Tuning a nanobody against a DUF3572 domain protein

The target is a DUF3572 domain-containing protein from Hyphomicrobiales bacteria, and the sequence shown may be just one domain of it. The site is a largely helical surface, with hydrophobic side chains among polar and charged ones.

Target sequence: MQNRSIPRFKQRLSSQDAEILAIAALTFLAAEPERLERFVALSGLTPENLRAAAATPGFLAAVLDHLCSDELLLLAFAANGEHDPAMIEEARTILSPPPTEA

Starting nanobody: QVQLQESGGGLVQAGGSLRVSCAASGRKFSTYFFAWFRQAPGKEREFLAAMLDDIFTLYGDSVRGRFTISRDYAKNSVDLQLDGLRPEDTAVYYCAAIKPGGNPTKIEDYDYWGQGTQVTVSS

Structure prediction before any mutation:
């Protein structure tokens, strides 16, 4: 008799999947200069520091925070790439965990 | 519209190295993922690596640590350095580009494809 734990369903969105989704969102914003300029301006960035900011740990979370704070933009991104808006929200949460105090 | 052309394929001995290049022309490329896929005879096309500009890179599990994707701005090309080659790496290697907003690991999201370059690894 085989002693096995019940297989769990695949995990929800993985950390890597969340990063991939955030990068897709960045390319969506960058395809329209007004959308990218708005993200840069609202995030306190400048065109000169955007590339350096993109290399920081918090950048991808900021991209998703921007989308999730603008429902029309979020839905436009979701429709463009056939993404589930709920998965976009989950990705934001995965990439932006609150600081751990424990 | 993006036009892609691969080069650099050939015959190499197992354990050897090879560099394949994807020349891209047409539209501005800063918002596109460029990726390498391969297809061995009788198998489905397999994702190998992708990059967005020179900032974000992704690798498939089967090639992580052996293959390196890079950008050559002088040639306007996206290159894949193939190290530690094995006979099972024998395949046609394809360059592809994804439209903005697409998922770089999903083959169906890629709109632009090159003709492919053959890599053959002898034992």

Residues are numbered sequentially along each chain, not by an antibody scheme. All structures and outcomes here are computed, and none is measured in an experiment.

At the start, the binder's CDR1 loop sets Thr31 against target Ala30 and Phe33 against Ile23 and Thr27. In CDR2, Leu52 meets target Thr27, Asp54 forms a salt bridge with Arg51, and Phe56 rests on Ile23, Leu26 and Leu60. In CDR3, Pro100 and Pro104 touch target Ala31 and Ile20 respectively, while backbone hydrogen bonds link Pro100 to target Asn80 and Gly101 to target Thr27. Every change is made in the binder, and each mutant is compared with the baseline, the best design so far.

1. D54V with I55E seems to hurt predicted binding. Valine cannot keep Asp54's salt bridge to target Arg51, and glutamate puts a charge where Ile55 grazed Arg51 and Ala54. Either could be costly, but the mutant has no reliable placement to inspect. The baseline stays.

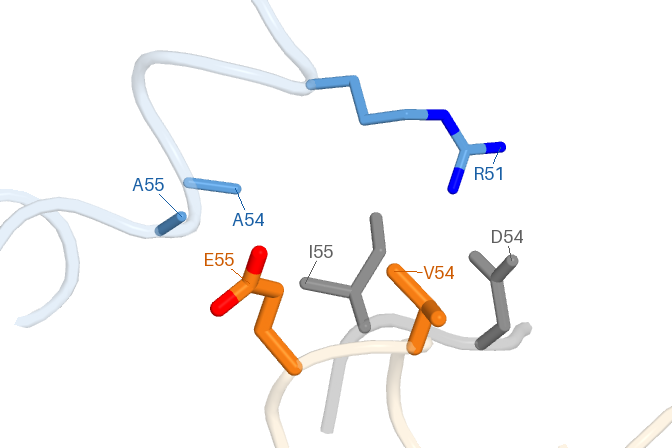
D54V and I55E are overlaid on the earlier pose, with old side chains gray, new ones orange, and target Arg51, Ala54 and Ala55 blue. Throughout, dashed lines are the polar contacts of just the one model drawn; the text counts only contacts that most of the models share.

2. The F33I, T105I mutant looks like a step backward in the prediction and is dropped. Phe33 lay against target Ile23 and Thr27, while Thr105 only brushed Ile20. The new contacts are uncertain, and neither isoleucine can be blamed alone.

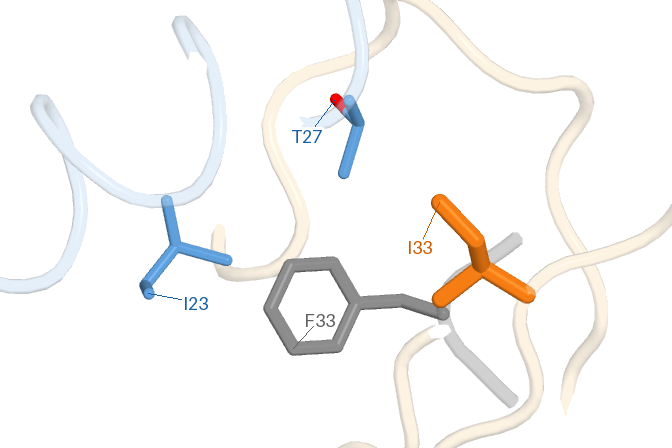
F33I is shown beside target Ile23 and Thr27.

3. After P100K, the modelled interface is plausibly less stable, so the baseline keeps its proline. Pro100 sits on target Ala31 and hydrogen-bonds through its backbone to Asn80, whereas the mutant finds no dependable position. Proline restricts backbone rotation, so it may hold CDR3 in a shape that suits this surface.

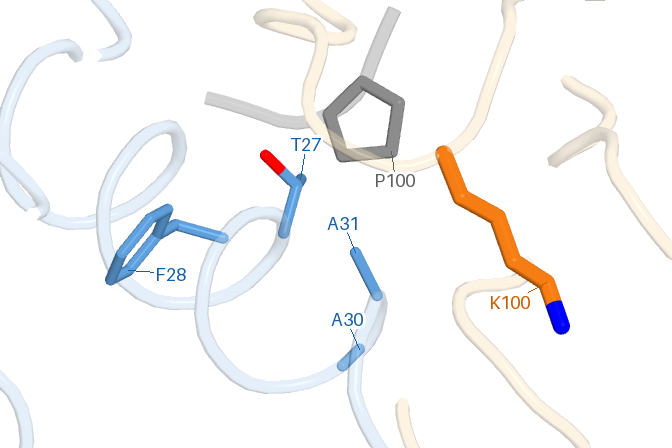
P100K is shown with target Thr27, Phe28, Ala30 and Ala31.

4. F33L with L58R is a probable improvement in predicted binding, and both changes enter the baseline. Leu58 had no consistent partner, but Arg58 forms a salt bridge with target Glu19. Leu33 only skims target Ile23 and Thr27, and binder Phe56 loses its contact with Leu60. The new charge pair may outweigh the lighter packing, though the two changes are not tested separately.

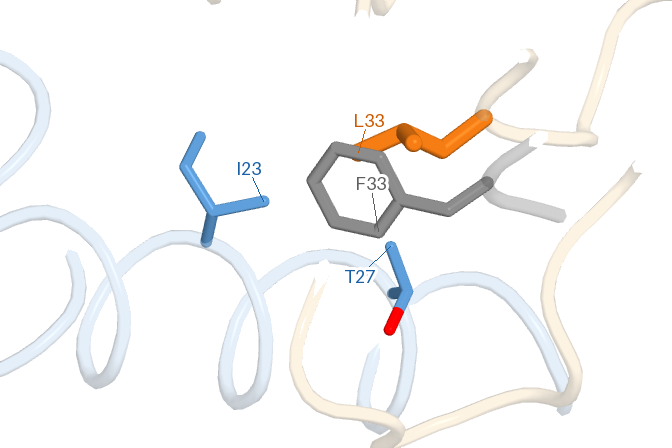
F33L appears next to target Ile23 and Thr27.

5. For P104Y, the computed consequence for complex formation is a gain, and the change is kept. In the baseline, Pro104 lies on target Ile23, while tyrosine covers both Ile20 and Ile23. Its broad ring likely suits this hydrophobic patch. Binder Phe56 also picks up target Phe59 and Leu60, and binder Thr105 settles against Ile20.

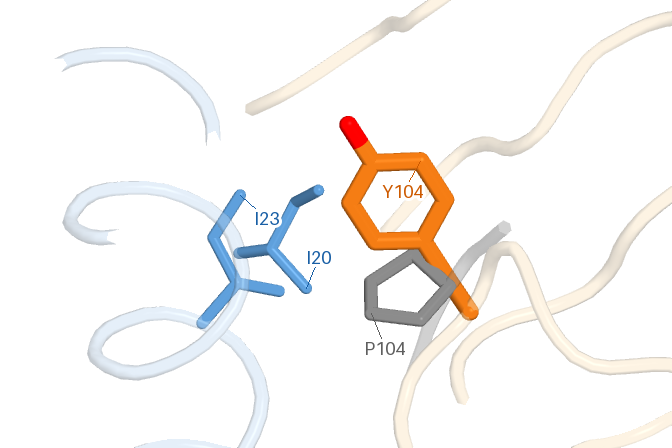
P104Y is shown with target Ile20 and Ile23.

6. D53N with F56W seems to hurt predicted binding badly, and neither is kept. In this baseline, Asp53 forms a salt bridge with target Arg51, and Phe56 nestles among Leu26, Ala54, Phe59 and Leu60. Asparagine removes the charge and tryptophan may be too bulky, but no trustworthy pose is available to check either idea.

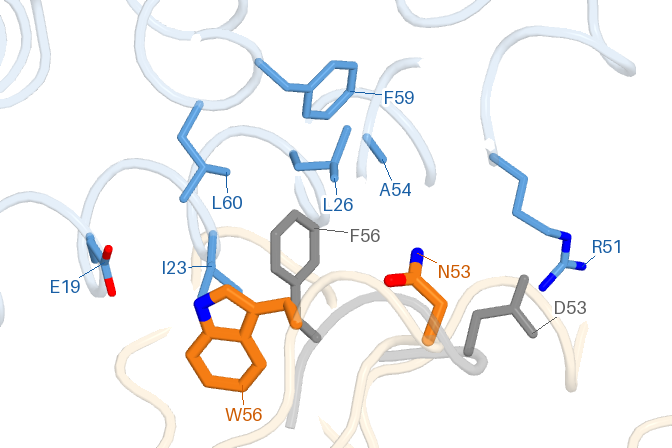
D53N and F56W are overlaid on the earlier pose, near target Leu26, Arg51, Ala54, Phe59 and Leu60.

7. The P100K, G102K mutant looks like a large step backward in the prediction and is discarded. Pro100 engaged target Ala31 and Asn80, and Gly102 lightly touched Ala24 and Thr27. Neither lysine can be placed with confidence. Losing the proline is a likely cause, given the third mutant.

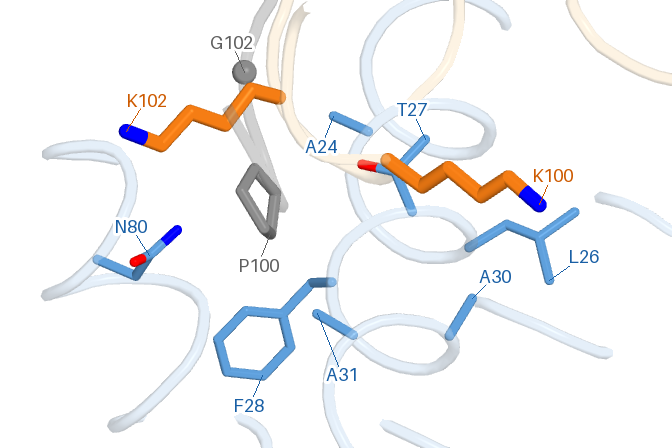
P100K and G102K are overlaid on the earlier pose, near target Ala24, Thr27, Ala31 and Asn80.

8. After D53L and I98V, the modelled interface is plausibly as stable as before, and the baseline stays. Position 53 trades its salt bridge with target Arg51 for nonpolar contact with Ala30. Val98 grazes target Thr27, where Ile98 had no lasting contact. Binder Asp54 gains a backbone hydrogen bond to Arg51, so gains and losses may cancel.

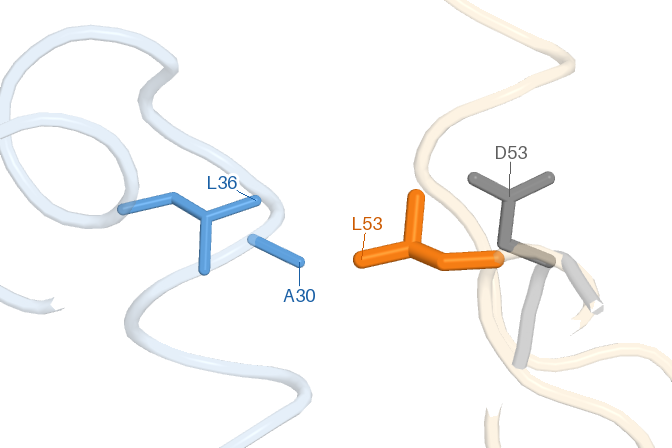
D53L is shown near target Ala30 and Leu36, with the old binder overlaid on the new pose.

9. F56M with G102K is a probable improvement in predicted binding, and both join the baseline. Met56 keeps target Leu26, Ala54 and Phe59 and exchanges Leu60 for Ile23, perhaps because a flexible chain fits this patch well. Lys102 brushes target Ala24 and Thr27, as glycine did, and now Asn80 and Gly81 too. Binder Pro100 adds contact with Thr27 and binder Gly101 gains a backbone hydrogen bond to His83, while Ile55 eases away from target Ala54. The credit belongs to the pair.

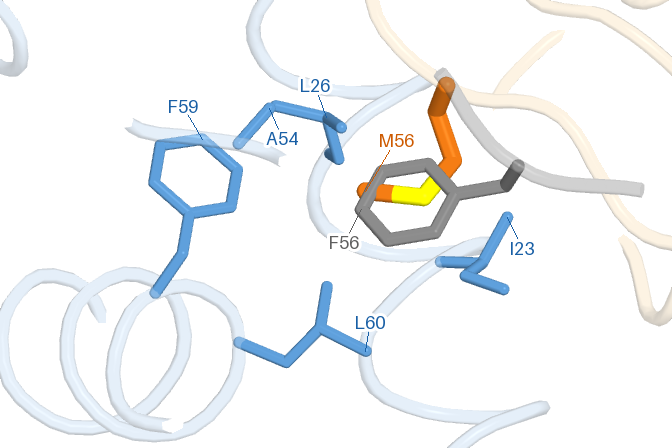
F56M is shown among target Ile23, Leu26, Ala54, Phe59 and Leu60.

10. T31K with D53L makes no real difference to computed complex formation, and neither is carried forward. Lys31 gives up threonine's contact with target Ala31, while Leu53 reaches Leu26 in place of an aspartate that by now has no steady partner. Binder Leu52 shifts from Leu26 and Thr27 to Ile23, Ile55 replaces Asp54 in packing against target Arg51, and Lys102 closes on target Gly81. These exchanges apparently balance.

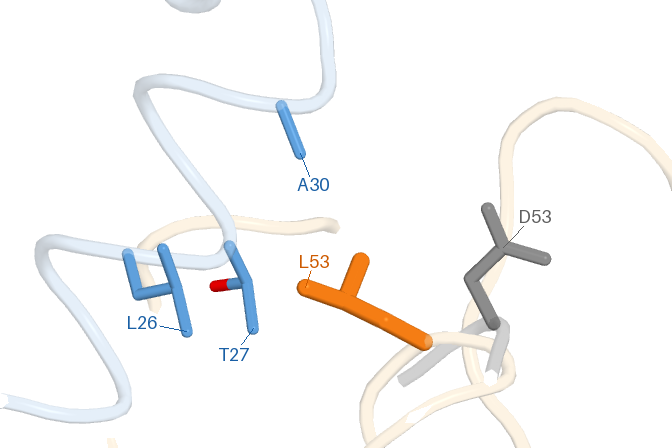
D53L is shown beside target Leu26, Thr27 and Ala30.

11. F29L with P100K seems to hurt predicted binding severely, so the baseline stands. Position 29 has no regular target contact with either side chain. Pro100 engaged target Thr27, Ala31 and Asn80, but the binder now sits differently, with Lys100 just grazing target Pro97, Pro98 and Pro99.

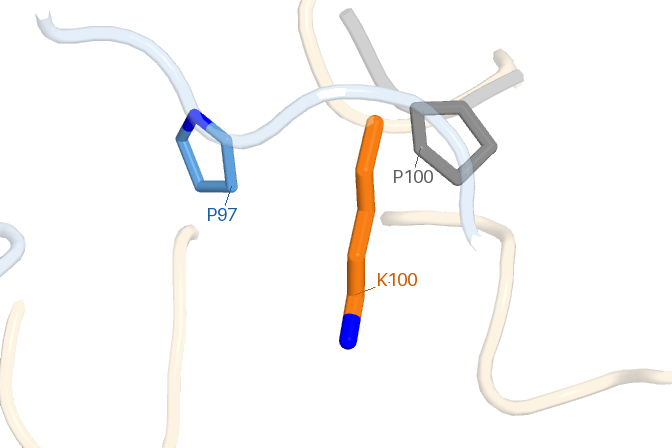
P100K is shown near target Pro97, with the old binder overlaid on the new pose.

12. The I55L, P100K mutant looks like a major step backward in the prediction and is set aside. Ile55 skimmed target Leu26, Leu50 and Ala54, whereas Leu55 meets Ala52 in an altered pose. Lys100 leaves the proline's partners for faint contact with target Pro97 and Pro99.

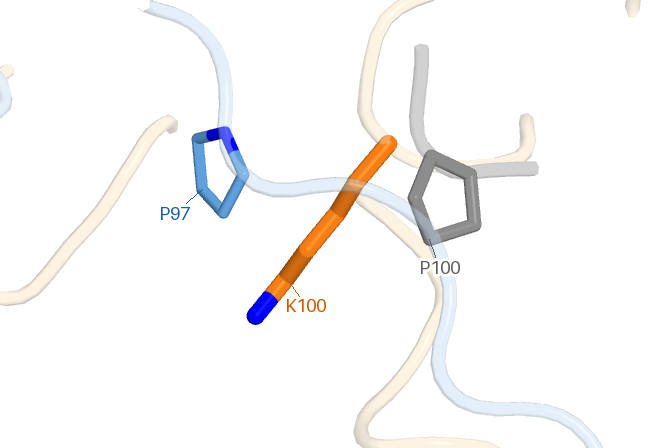
P100K appears beside target Pro97, with the old binder superimposed on the new pose.

13. After P100K alone, the modelled interface is plausibly far less stable, and the baseline is unchanged. The pose shifts again, with Lys100 resting on target Pro99 instead of Thr27, Ala31 and Asn80. This change is thus enough by itself to produce a loss like those of the previous two mutants.

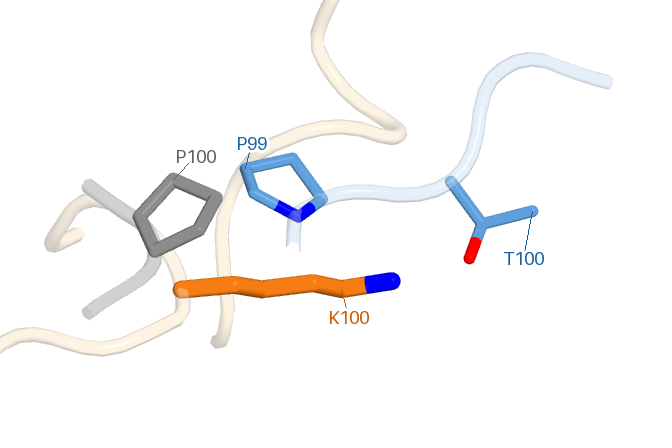
P100K is shown near target Pro99 and Thr100, with the old binder overlaid on the new pose.

14. T105V is a probable impairment to predicted binding and is not kept. Valine has nearly threonine's shape, with a methyl in place of the hydroxyl, and both lie against target Ile20. The contacts do not explain the loss.

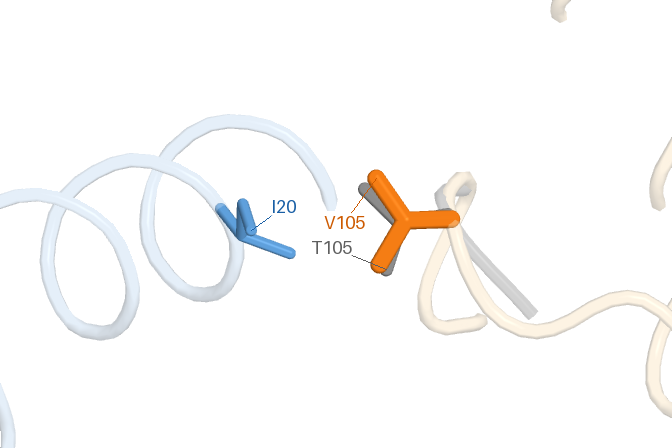
T105V is shown beside target Ile20.

15. For L52I with P100K, the computed consequence for complex formation is a large loss, and the baseline holds. Leu52 rested on target Leu26 and Thr27, but in the mutant's different pose Ile52 only brushes Asp65. Lys100 again leaves the proline's site for target Pro99. Since P100K alone does similar damage, this says little about L52I.

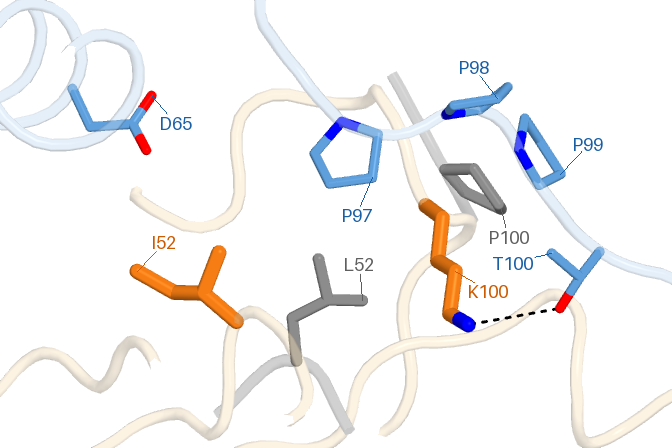
L52I and P100K are shown near target Asp65 and Pro97 through Thr100, with the old binder overlaid on the new pose.

16. G101N with N103T seems to hurt predicted binding greatly, and both are rejected. Gly101 made backbone hydrogen bonds to target Thr27 and His83. Asn101 keeps the first, presses against Phe28, Phe77 and Asn80, and hydrogen-bonds to Asn80, His83 and the backbone of Phe77. Thr103 also sits more firmly on target Ile20 than Asn103 did. Yet binder Pro100 loses its backbone bond to Asn80, suggesting that the extra contacts come at the price of a distorted loop.

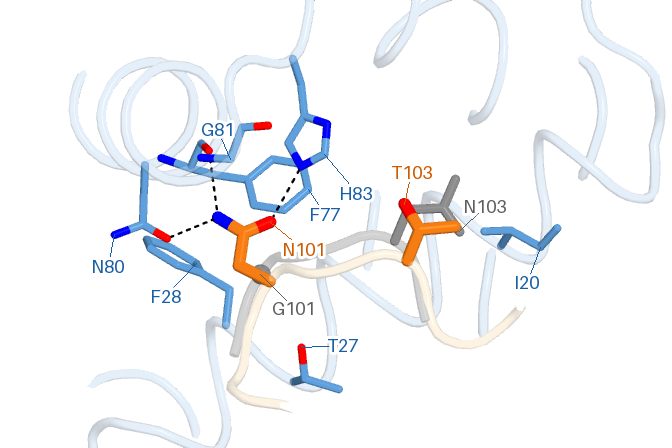
G101N and N103T are shown with target Ile20, Thr27, Phe28, Phe77, Asn80, Gly81 and His83.

The best design overall is the ninth mutant, which carries F33L, F56M, L58R, G102K and P104Y. It is predicted to bind far better than the start, and its interface is modelled with confidence.

Final nanobody: QVQLQESGGGLVQAGGSLRVSCAASGRKFSTYLFAWFRQAPGKEREFLAAMLDDIMTRYGDSVRGRFTISRDYAKNSVDLQLDGLRPEDTAVYYCAAIKPGKNYTKIEDYDYWGQGTQVTVSS

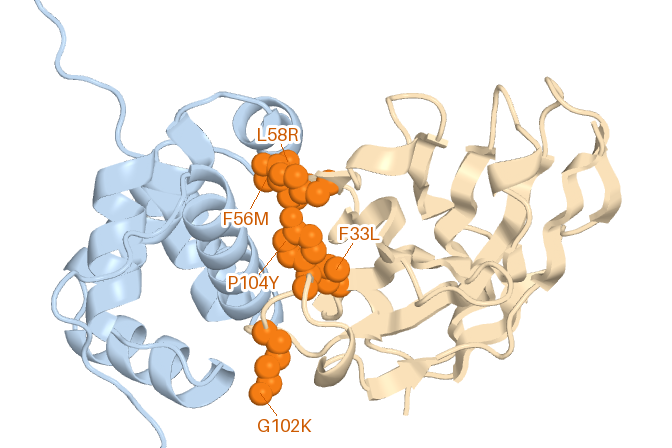
The final complex shows the target in pale blue and the binder in pale orange, with side chains that differ from the start as orange spheres.

The predictions favor a binder that covers the target's hydrophobic helical surface and meets the polar groups around it. In CDR3, that means proline at 100 and glycine at 101, with backbone bonds to target Asn80, Thr27 and His83. It also means an aromatic Tyr104 over target Ile20 and Ile23, and threonine rather than valine at 105. In CDR2, they favor hydrophobic Leu52 and Met56 around target Leu26, Arg58 opposite target Glu19, and Asp54 beside target Arg51, though the evidence for each comes from paired changes. Binder positions 31, 53 and 98 appear more tolerant.

The clearest thing to avoid is lysine in place of Pro100. Tryptophan at 56 and asparagine at 101 are also suspect, although each is tried only alongside another change. On this target, preserving the backbone bonds of CDR3 appears to matter more for predicted binding than adding contacts.